Designing a minibinder against the heme-degrading monooxygenase HmoA

The site on bacterial HmoA posed a problem of mixed chemistry. Acidic and basic side chains lay close together along a helical stretch, beside a group of aromatic and small nonpolar residues, so a binder had to cover greasy surface without leaving buried charges unpaired.

Target sequence: MVLEVADLRAADGGGEAFESTIRHGLDAVLSTSRGFVGYQLRRSVESPDRYLLMIEWASVEDHTVGFRESAAYEQWSAIVRPVFRGAPNVEHFALRASSTSER

Starting binder, 89 residues: NDPNSPAGREMARYMAGLIEETREALEEEREELRESGESPQNLAYAEEALRLVALAAEANRRKDPEGVHRYLRRIRRLMIAMGMNYLLV

Computed backbone of the complex, before any changes:
Amino acid sequence: MVLEVADLRAADGGGEAFESTIRHGLDAVLSTSRGFVGYQLRRSVESPDRYLLMIEWASVEDHTVGFRESAAYEQWSAIVRPVFRGAPNVEHFALRASSTSER
Amino acid sequence: NDPNSPAGREMARYMAGLIEETREALEEEREELRESGESPQNLAYAEEALRLVALAAEANRRKDPEGVHRYLRRIRRLMIAMGMNYLLV
């Protein structure tokens, strides 16, 4: 299990139009990819045109080889490229620690 | 799978936009490579990628999504070989 973190800039400054397009691409295309587990889209409070798209994959290779070599990748790119300003920065993170707030 | 369904027509509209943006990026890179003269190999890759862009556009107009995918995949591999990795996740 790895977390892909894509650091994005919205071409239109952000908001519902950008968010709706990203959700459409995720729900229509990525959600059926091998190894896709789930996603979160978070908007920067300080920089409202900046987002983190966090996608959990079963493995790095499911993302970087499986998804990126598939027709789904071109479909994703076709849906979302018009709303990105520039290319996102993408890295992968392994979970090392977490907590649950229970009392 | 039906290129004439509402979903298939929507995807074809998205693909037309992707193909046009890809063409524009490759034309810019080709011009830079011509001006620098430093990489005949990358210039050859850019010329081949632009030929494939034209084929992808034709395939999209004739509603051949499998052809579009094959051409776009080949274009992407050439762009990566030139150092033009425009990955979007």

At the outset, the binder's helix 1 lay against target E74, Q75, A78, I79 and R81. Its helix 3 faced the charged stretch from target R68 to E74, and its C-terminal loop reached target Y73, W76 and F84. All structures and effects on binding described here were computed by a prediction model, and none was measured at the bench. Each mutant was made from, and compared with, the current lead, meaning the best design up to that point.

1. R76K was predicted to be very harmful. From helix 3, the arginine had formed salt bridges with target E69 and E74, hydrogen-bonded to the backbone of R68 and rested against Y73. The mutant could not be placed reliably on the target. Lysine kept the charge, so arginine's reach or its spread of hydrogen-bond donors probably mattered in this setting.

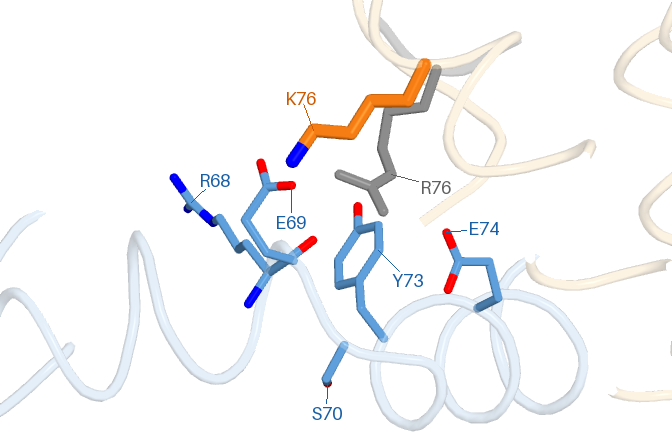
R76K overlaid on the earlier pose near target R68, E69, Y73 and E74, with the old side chain gray, the new one orange and target residues blue. These views use one predicted model apiece and draw its polar contacts as dashes; the text follows the consensus of the predictions, so the two can differ.

2. E10A, L18A and E21S together gave a far poorer predicted binder. In helix 1, L18 had covered target A78 and R81, E21 had also leaned on R81, and E10 had only grazed target H24. No dependable binding arrangement emerged once all three were shortened. Lost packing was a likely cause, though no single mutation could be blamed.

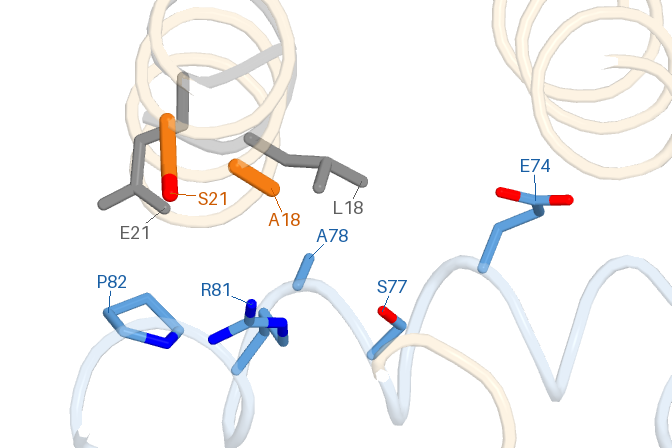
L18A and E21S beside target S77, A78 and R81.

3. With L87R, predicted binding was much weaker. This leucine in the binder's terminal loop had lain against target R68. Putting another positive charge there may have caused repulsion, but the mutant's position was too uncertain to confirm it.

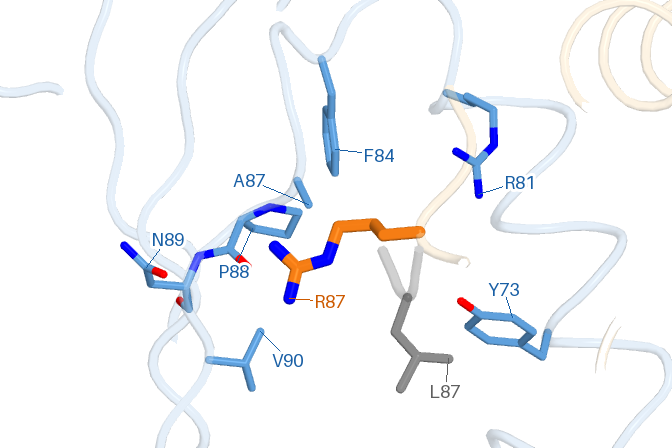
L87R overlaid on the earlier pose, with target Y73, R81, F84 and P88.

4. The pair L18F and R73K scored above the starting design and became the current lead. F18 kept leucine's contacts with target A78 and R81 and added S77, while binder position 73 only brushed target E69 and E74 with either side chain. Elsewhere, binder E10 and Y14 gained contact with target H24, and the losses included the salt bridge from binder R77 to target E69. The ring's broader coverage was a plausible explanation, although neither mutation was tested alone.

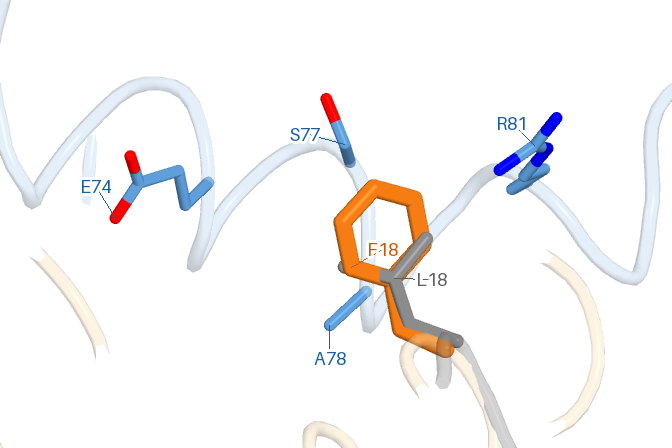
L18F facing target E74, S77, A78 and R81.

5. N85G was predicted to be severely damaging. The loop asparagine had made no lasting contact, whereas the glycine backbone hydrogen-bonded to target R68, and binder Y86 paired with the backbone of target V90. Helix 1, however, lost contacts with target H24 and I79. Glycine's flexibility may have let the binder settle differently, but these exchanges did not clearly explain so large a drop.

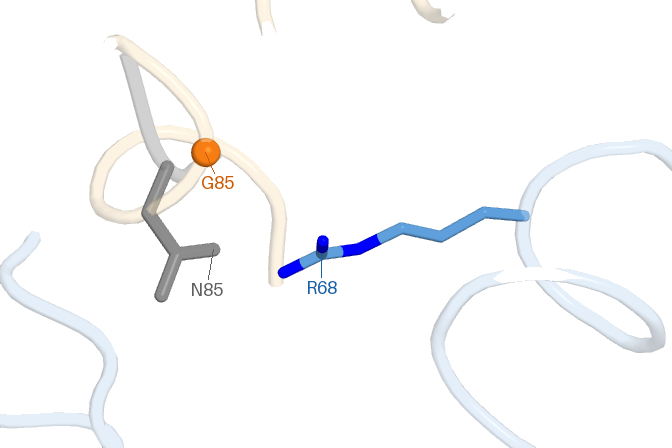
N85G and target R68, with the old binder overlaid on the new pose.

6. Combining F18N, L87W and V89I made a poorer predicted binder. Binder N18 retained only target A78, giving up S77 and R81. In the loop, W87 left target R68 to spread over R81, F84, A87 and P88, while I89 kept target W76 and F84 but lost A6 and P88. The tryptophan's new contacts apparently could not offset the losses.

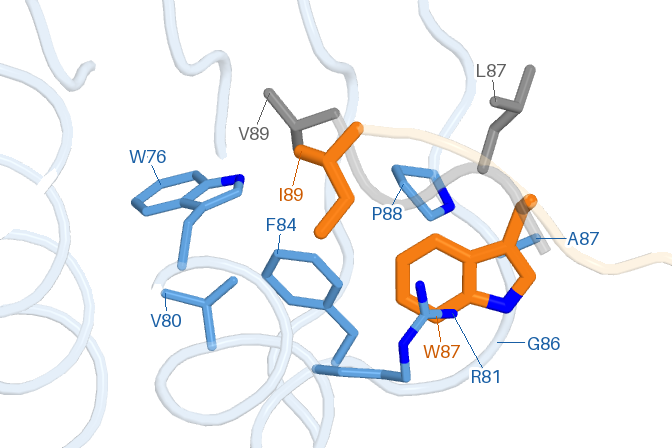
V89I and L87W among target W76, R81, F84, A87 and P88.

7. F18D scored far below the current lead. The aspartate formed a salt bridge with target R81, but it also sat near the negative charge of target E74 and no longer touched S77. Binder M15 lost its hold on target Q75 and A78. The ion pair seemed a poor trade for the ring's packing, especially with an acidic neighbour.

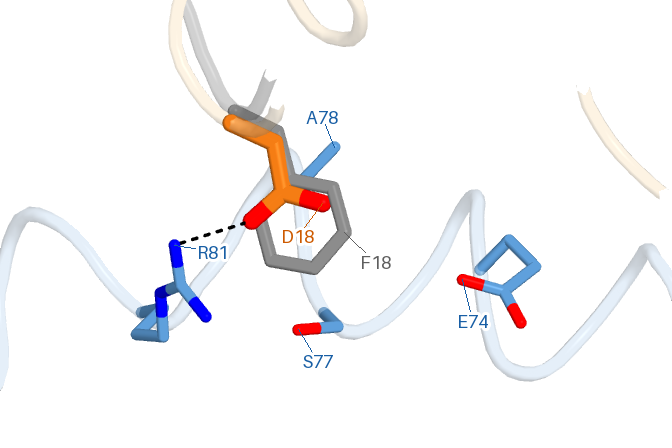
F18D with target E74, S77, A78 and R81.

8. M15R with T22G was predicted to be very harmful. Binder M15 had rested on target E74, Q75 and A78, and T22 had hydrogen-bonded to target R81. The mutant yielded no trustworthy complex. Glycine removed a hydroxyl and could have loosened helix 1, while arginine brought charge into a packed position, and either might have been responsible.

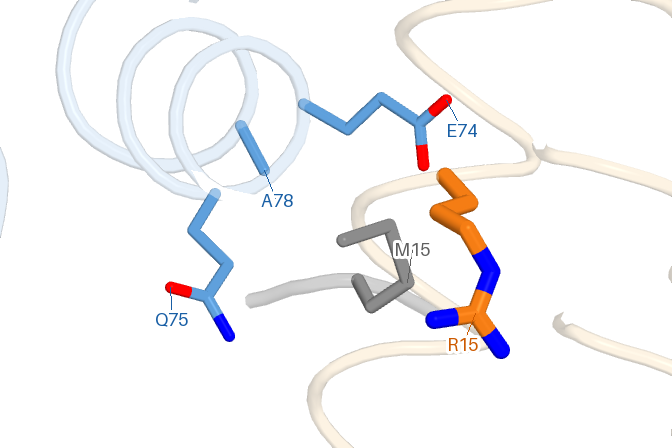
M15R next to target E74, Q75 and A78.

9. L87F, L88D and V89L were predicted to be tolerated, leaving the design about level with the current lead, and were not kept. Binder F87 moved from target R68 onto R81, F84, A87 and P88, D88 left target S77 and R81 for R68, and L89 stayed on target W76, F84 and P88. Helix 3 gained salt bridges to target E69 as binder M15 lost some packing. The loop appeared able to rearrange, with gains and losses roughly cancelling.

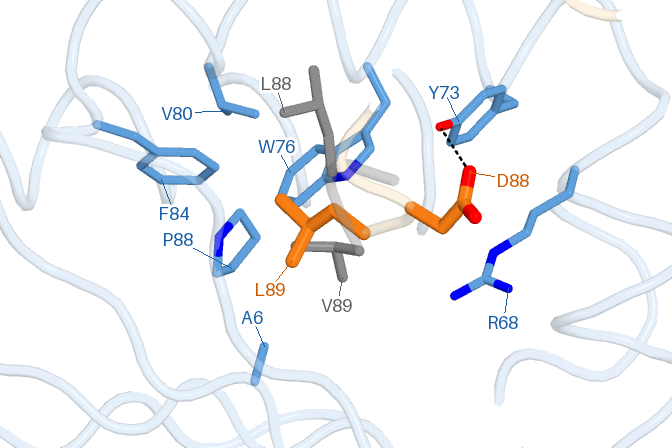
V89L and L88D amid target R68, Y73, W76, F84 and P88.

10. M15Y made predicted binding much weaker. The tyrosine in helix 1 touched target E74, Q75 and A78, just as methionine had, so the contacts did not explain the result. A rigid ring may simply have fitted less comfortably than a flexible chain.

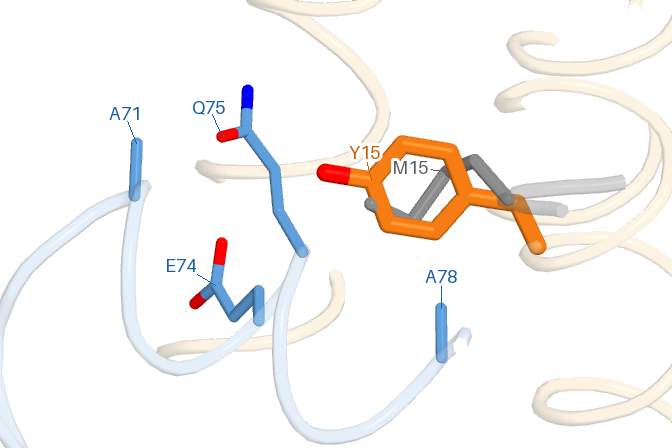
M15Y against target A71, E74, Q75 and A78.

11. I80E was predicted to be helpful and was carried forward. Neither side chain at this helix 3 position made a persistent contact with the target, yet binder K73 and R77 both gained salt bridges to target E69. The benefit was presumably indirect, perhaps from repositioning those basic residues or from replacing an exposed greasy group with a polar one.

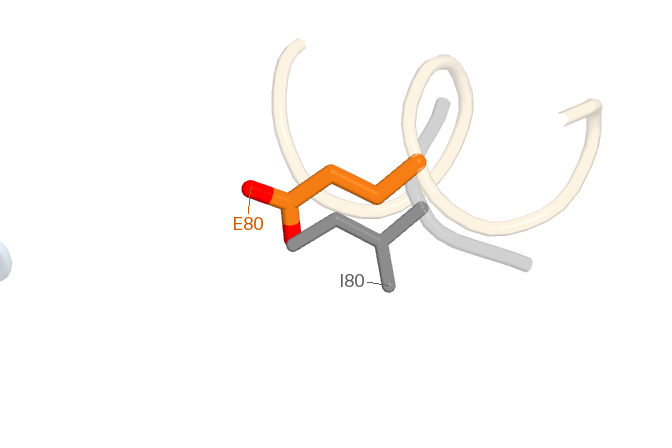
I80E on the binder, with no target residue near enough to be drawn.

12. R76K, now made in the lead carrying E80, scored below it. The arginine had bonded to the backbone of target R68, packed against R68 and Y73, and paired with E69. Lysine only skimmed R68 and Y73, and binder M15 and L88 lost contact with target A78 and F84, respectively. Once more, charge alone seemed insufficient in these surroundings.

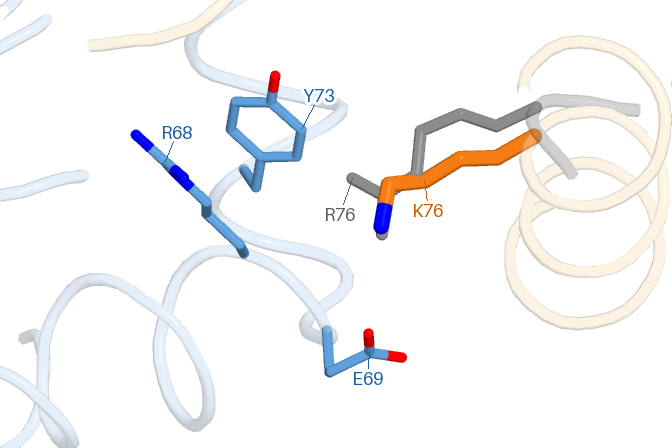
R76K beside target R68, E69 and Y73.

13. The mutant carrying E10D, F18K and L88K was a far poorer predicted binder. Binder E10 had hydrogen-bonded to target H24, while F18 and L88 had both lain against target S77 and R81. No convincing placement was found afterwards. Two lysines in place of the nonpolar groups around R81 could have repelled it, though their effects were not separated from that of E10D.

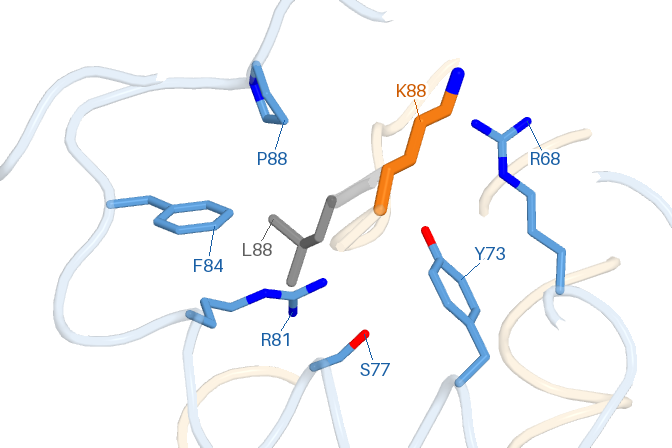
L88K overlaid on the earlier pose, with target Y73, S77, R81 and F84.

14. Y14L, R76K and N85G together were predicted to be advantageous, and this mutant became the current lead. Binder K76 now hydrogen-bonded to the backbones of target R68 and S70 and formed a salt bridge with E74. Target R68 also gained a hydrogen bond to the backbone of binder G85 and a salt bridge with binder E80. In helix 1, L14 kept target A78 but released H24 and I79. R76K and N85G had each scored poorly alone, so context evidently mattered. A shifted pose supported by E80, which was absent when N85G was first tried, was one possible reason.

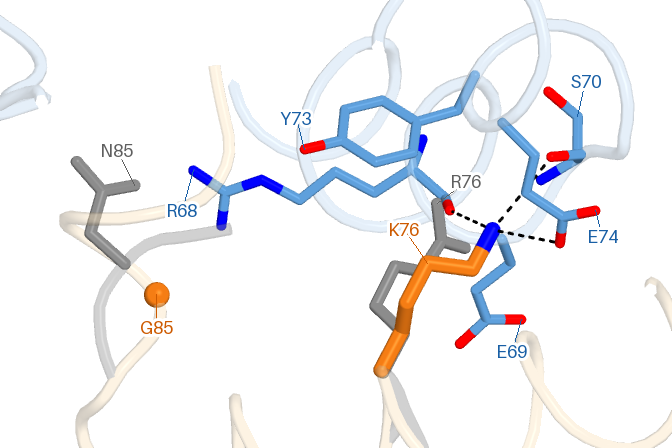
R76K and N85G near target R68, E69, S70 and E74, with the old binder overlaid on the new pose.

15. H69Y plus L88I scored far below the current lead. In helix 3, H69 had nestled against target S70, A71 and E74 and hydrogen-bonded to E74, while L88 in the loop had held target R68 through packing and a backbone bond. The mutant's binding mode was unresolved. Tyrosine may have been too large, or isoleucine's branching may have constrained the loop.

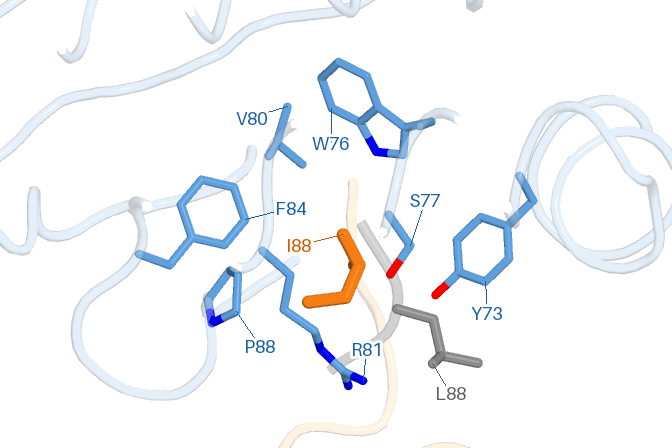
L88I with target Y73, W76, S77, R81 and F84.

16. With E21W, predicted binding was stronger, and the mutation was kept. In the current lead, this helix 1 glutamate had both touched target R81 and formed a salt bridge with it. Tryptophan retained the packing without the ion pair. An indole offers arginine a broad face and the chance of a cation–π interaction, which may have been worth more than a salt bridge competing with water.

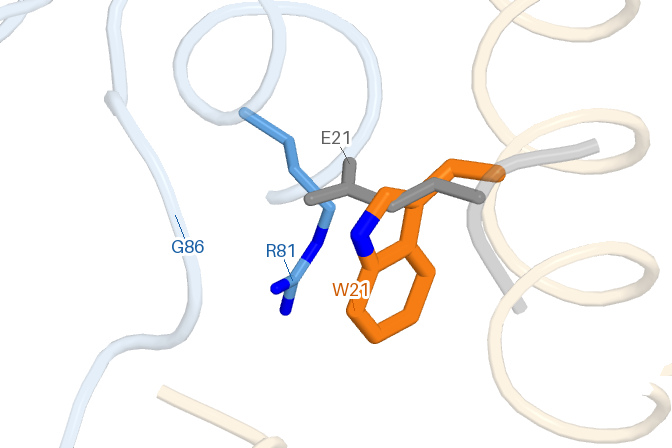
E21W alongside target R81 and G86.

17. L87M and L88E were predicted to be severely damaging as a pair. Binder L87 had bonded through its backbone to target R81 and touched A87, but M87 made only glancing contacts. Binder E88 kept the backbone bond to target R68 without leucine's packing, and binder K76 lost contacts with target R68, E69 and S70. Disturbing the loop seemed to unsettle helix 3 as well.

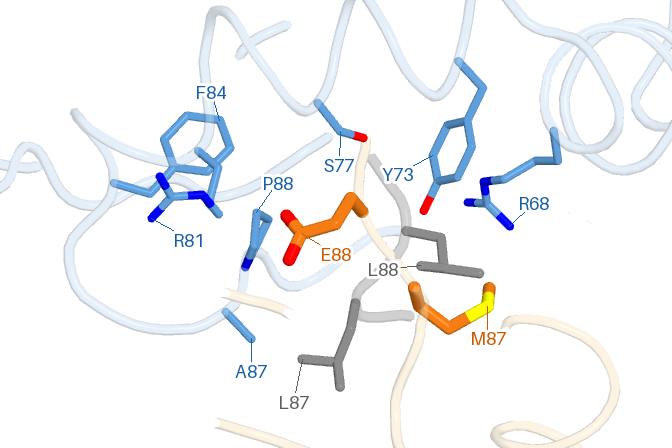
L88E and L87M among target R68, Y73, R81, A87 and P88.

18. F18K, K73H and V89D gave much weaker predicted binding. Binder F18 had covered target E74, S77 and A78, K73 had touched target E69, and V89 had sat among target A6, F84, P88 and V90. The mutant could not be positioned with any certainty. A carboxylate in that nonpolar cluster and the loss of the ring were both likely costs, but their shares were unknown.

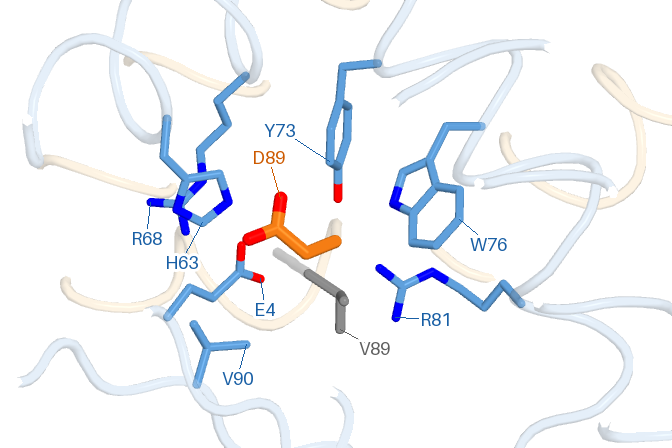
V89D overlaid on the earlier pose, with target H63, R68, Y73, W76 and V90.

The best design was mutant 16, which carried Y14L, L18F, E21W, R73K, R76K, I80E and N85G. It was a far better predicted binder than the starting design, and its interface was modelled with confidence.

Final sequence: NDPNSPAGREMARLMAGFIEWTREALEEEREELRESGESPQNLAYAEEALRLVALAAEANRRKDPEGVHRYLKRIKRLMEAMGMGYLLV

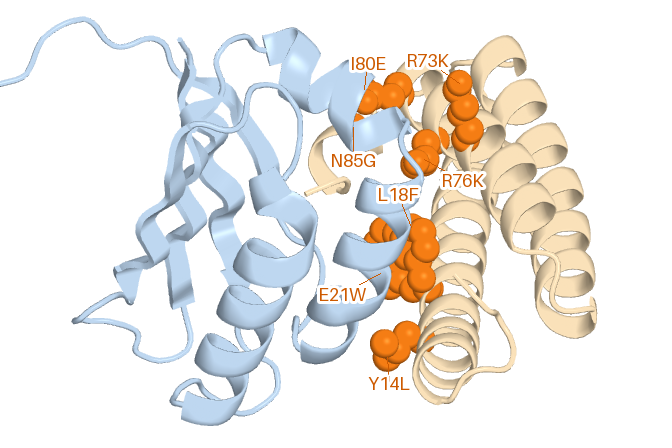
The final complex, with the target pale blue, the binder pale orange and side chains that differ from the start as orange spheres.

On helix 1, the predictions favored broad, uncharged side chains: phenylalanine at binder position 18 over target S77 and A78, tryptophan at 21 against target R81, and a flexible methionine at 15 beside target E74. On helix 3, they favored polar partners, with binder H69 and K76 engaging target E74, binder R77 pairing with target E69, and binder E80 with target R68. Lysine at 76 and glycine at 85 were favored only together, in a design that also had L14 and E80; otherwise arginine and asparagine scored higher.

In the binder's terminal loop, the predictions favored backbone hydrogen bonds to target R68, Y73, R81 and V90, leucines at 87 and 88, and an aliphatic residue at 89 against target F84 and P88, although one rearranged loop with aspartate at 88 was tolerated. They argued against aspartate at binder position 18, tyrosine at 15 and arginine at 87. On the less direct evidence of combined mutations, they also disfavored small, polar or basic residues at 18, lysine at 88 and a negative side chain at 89.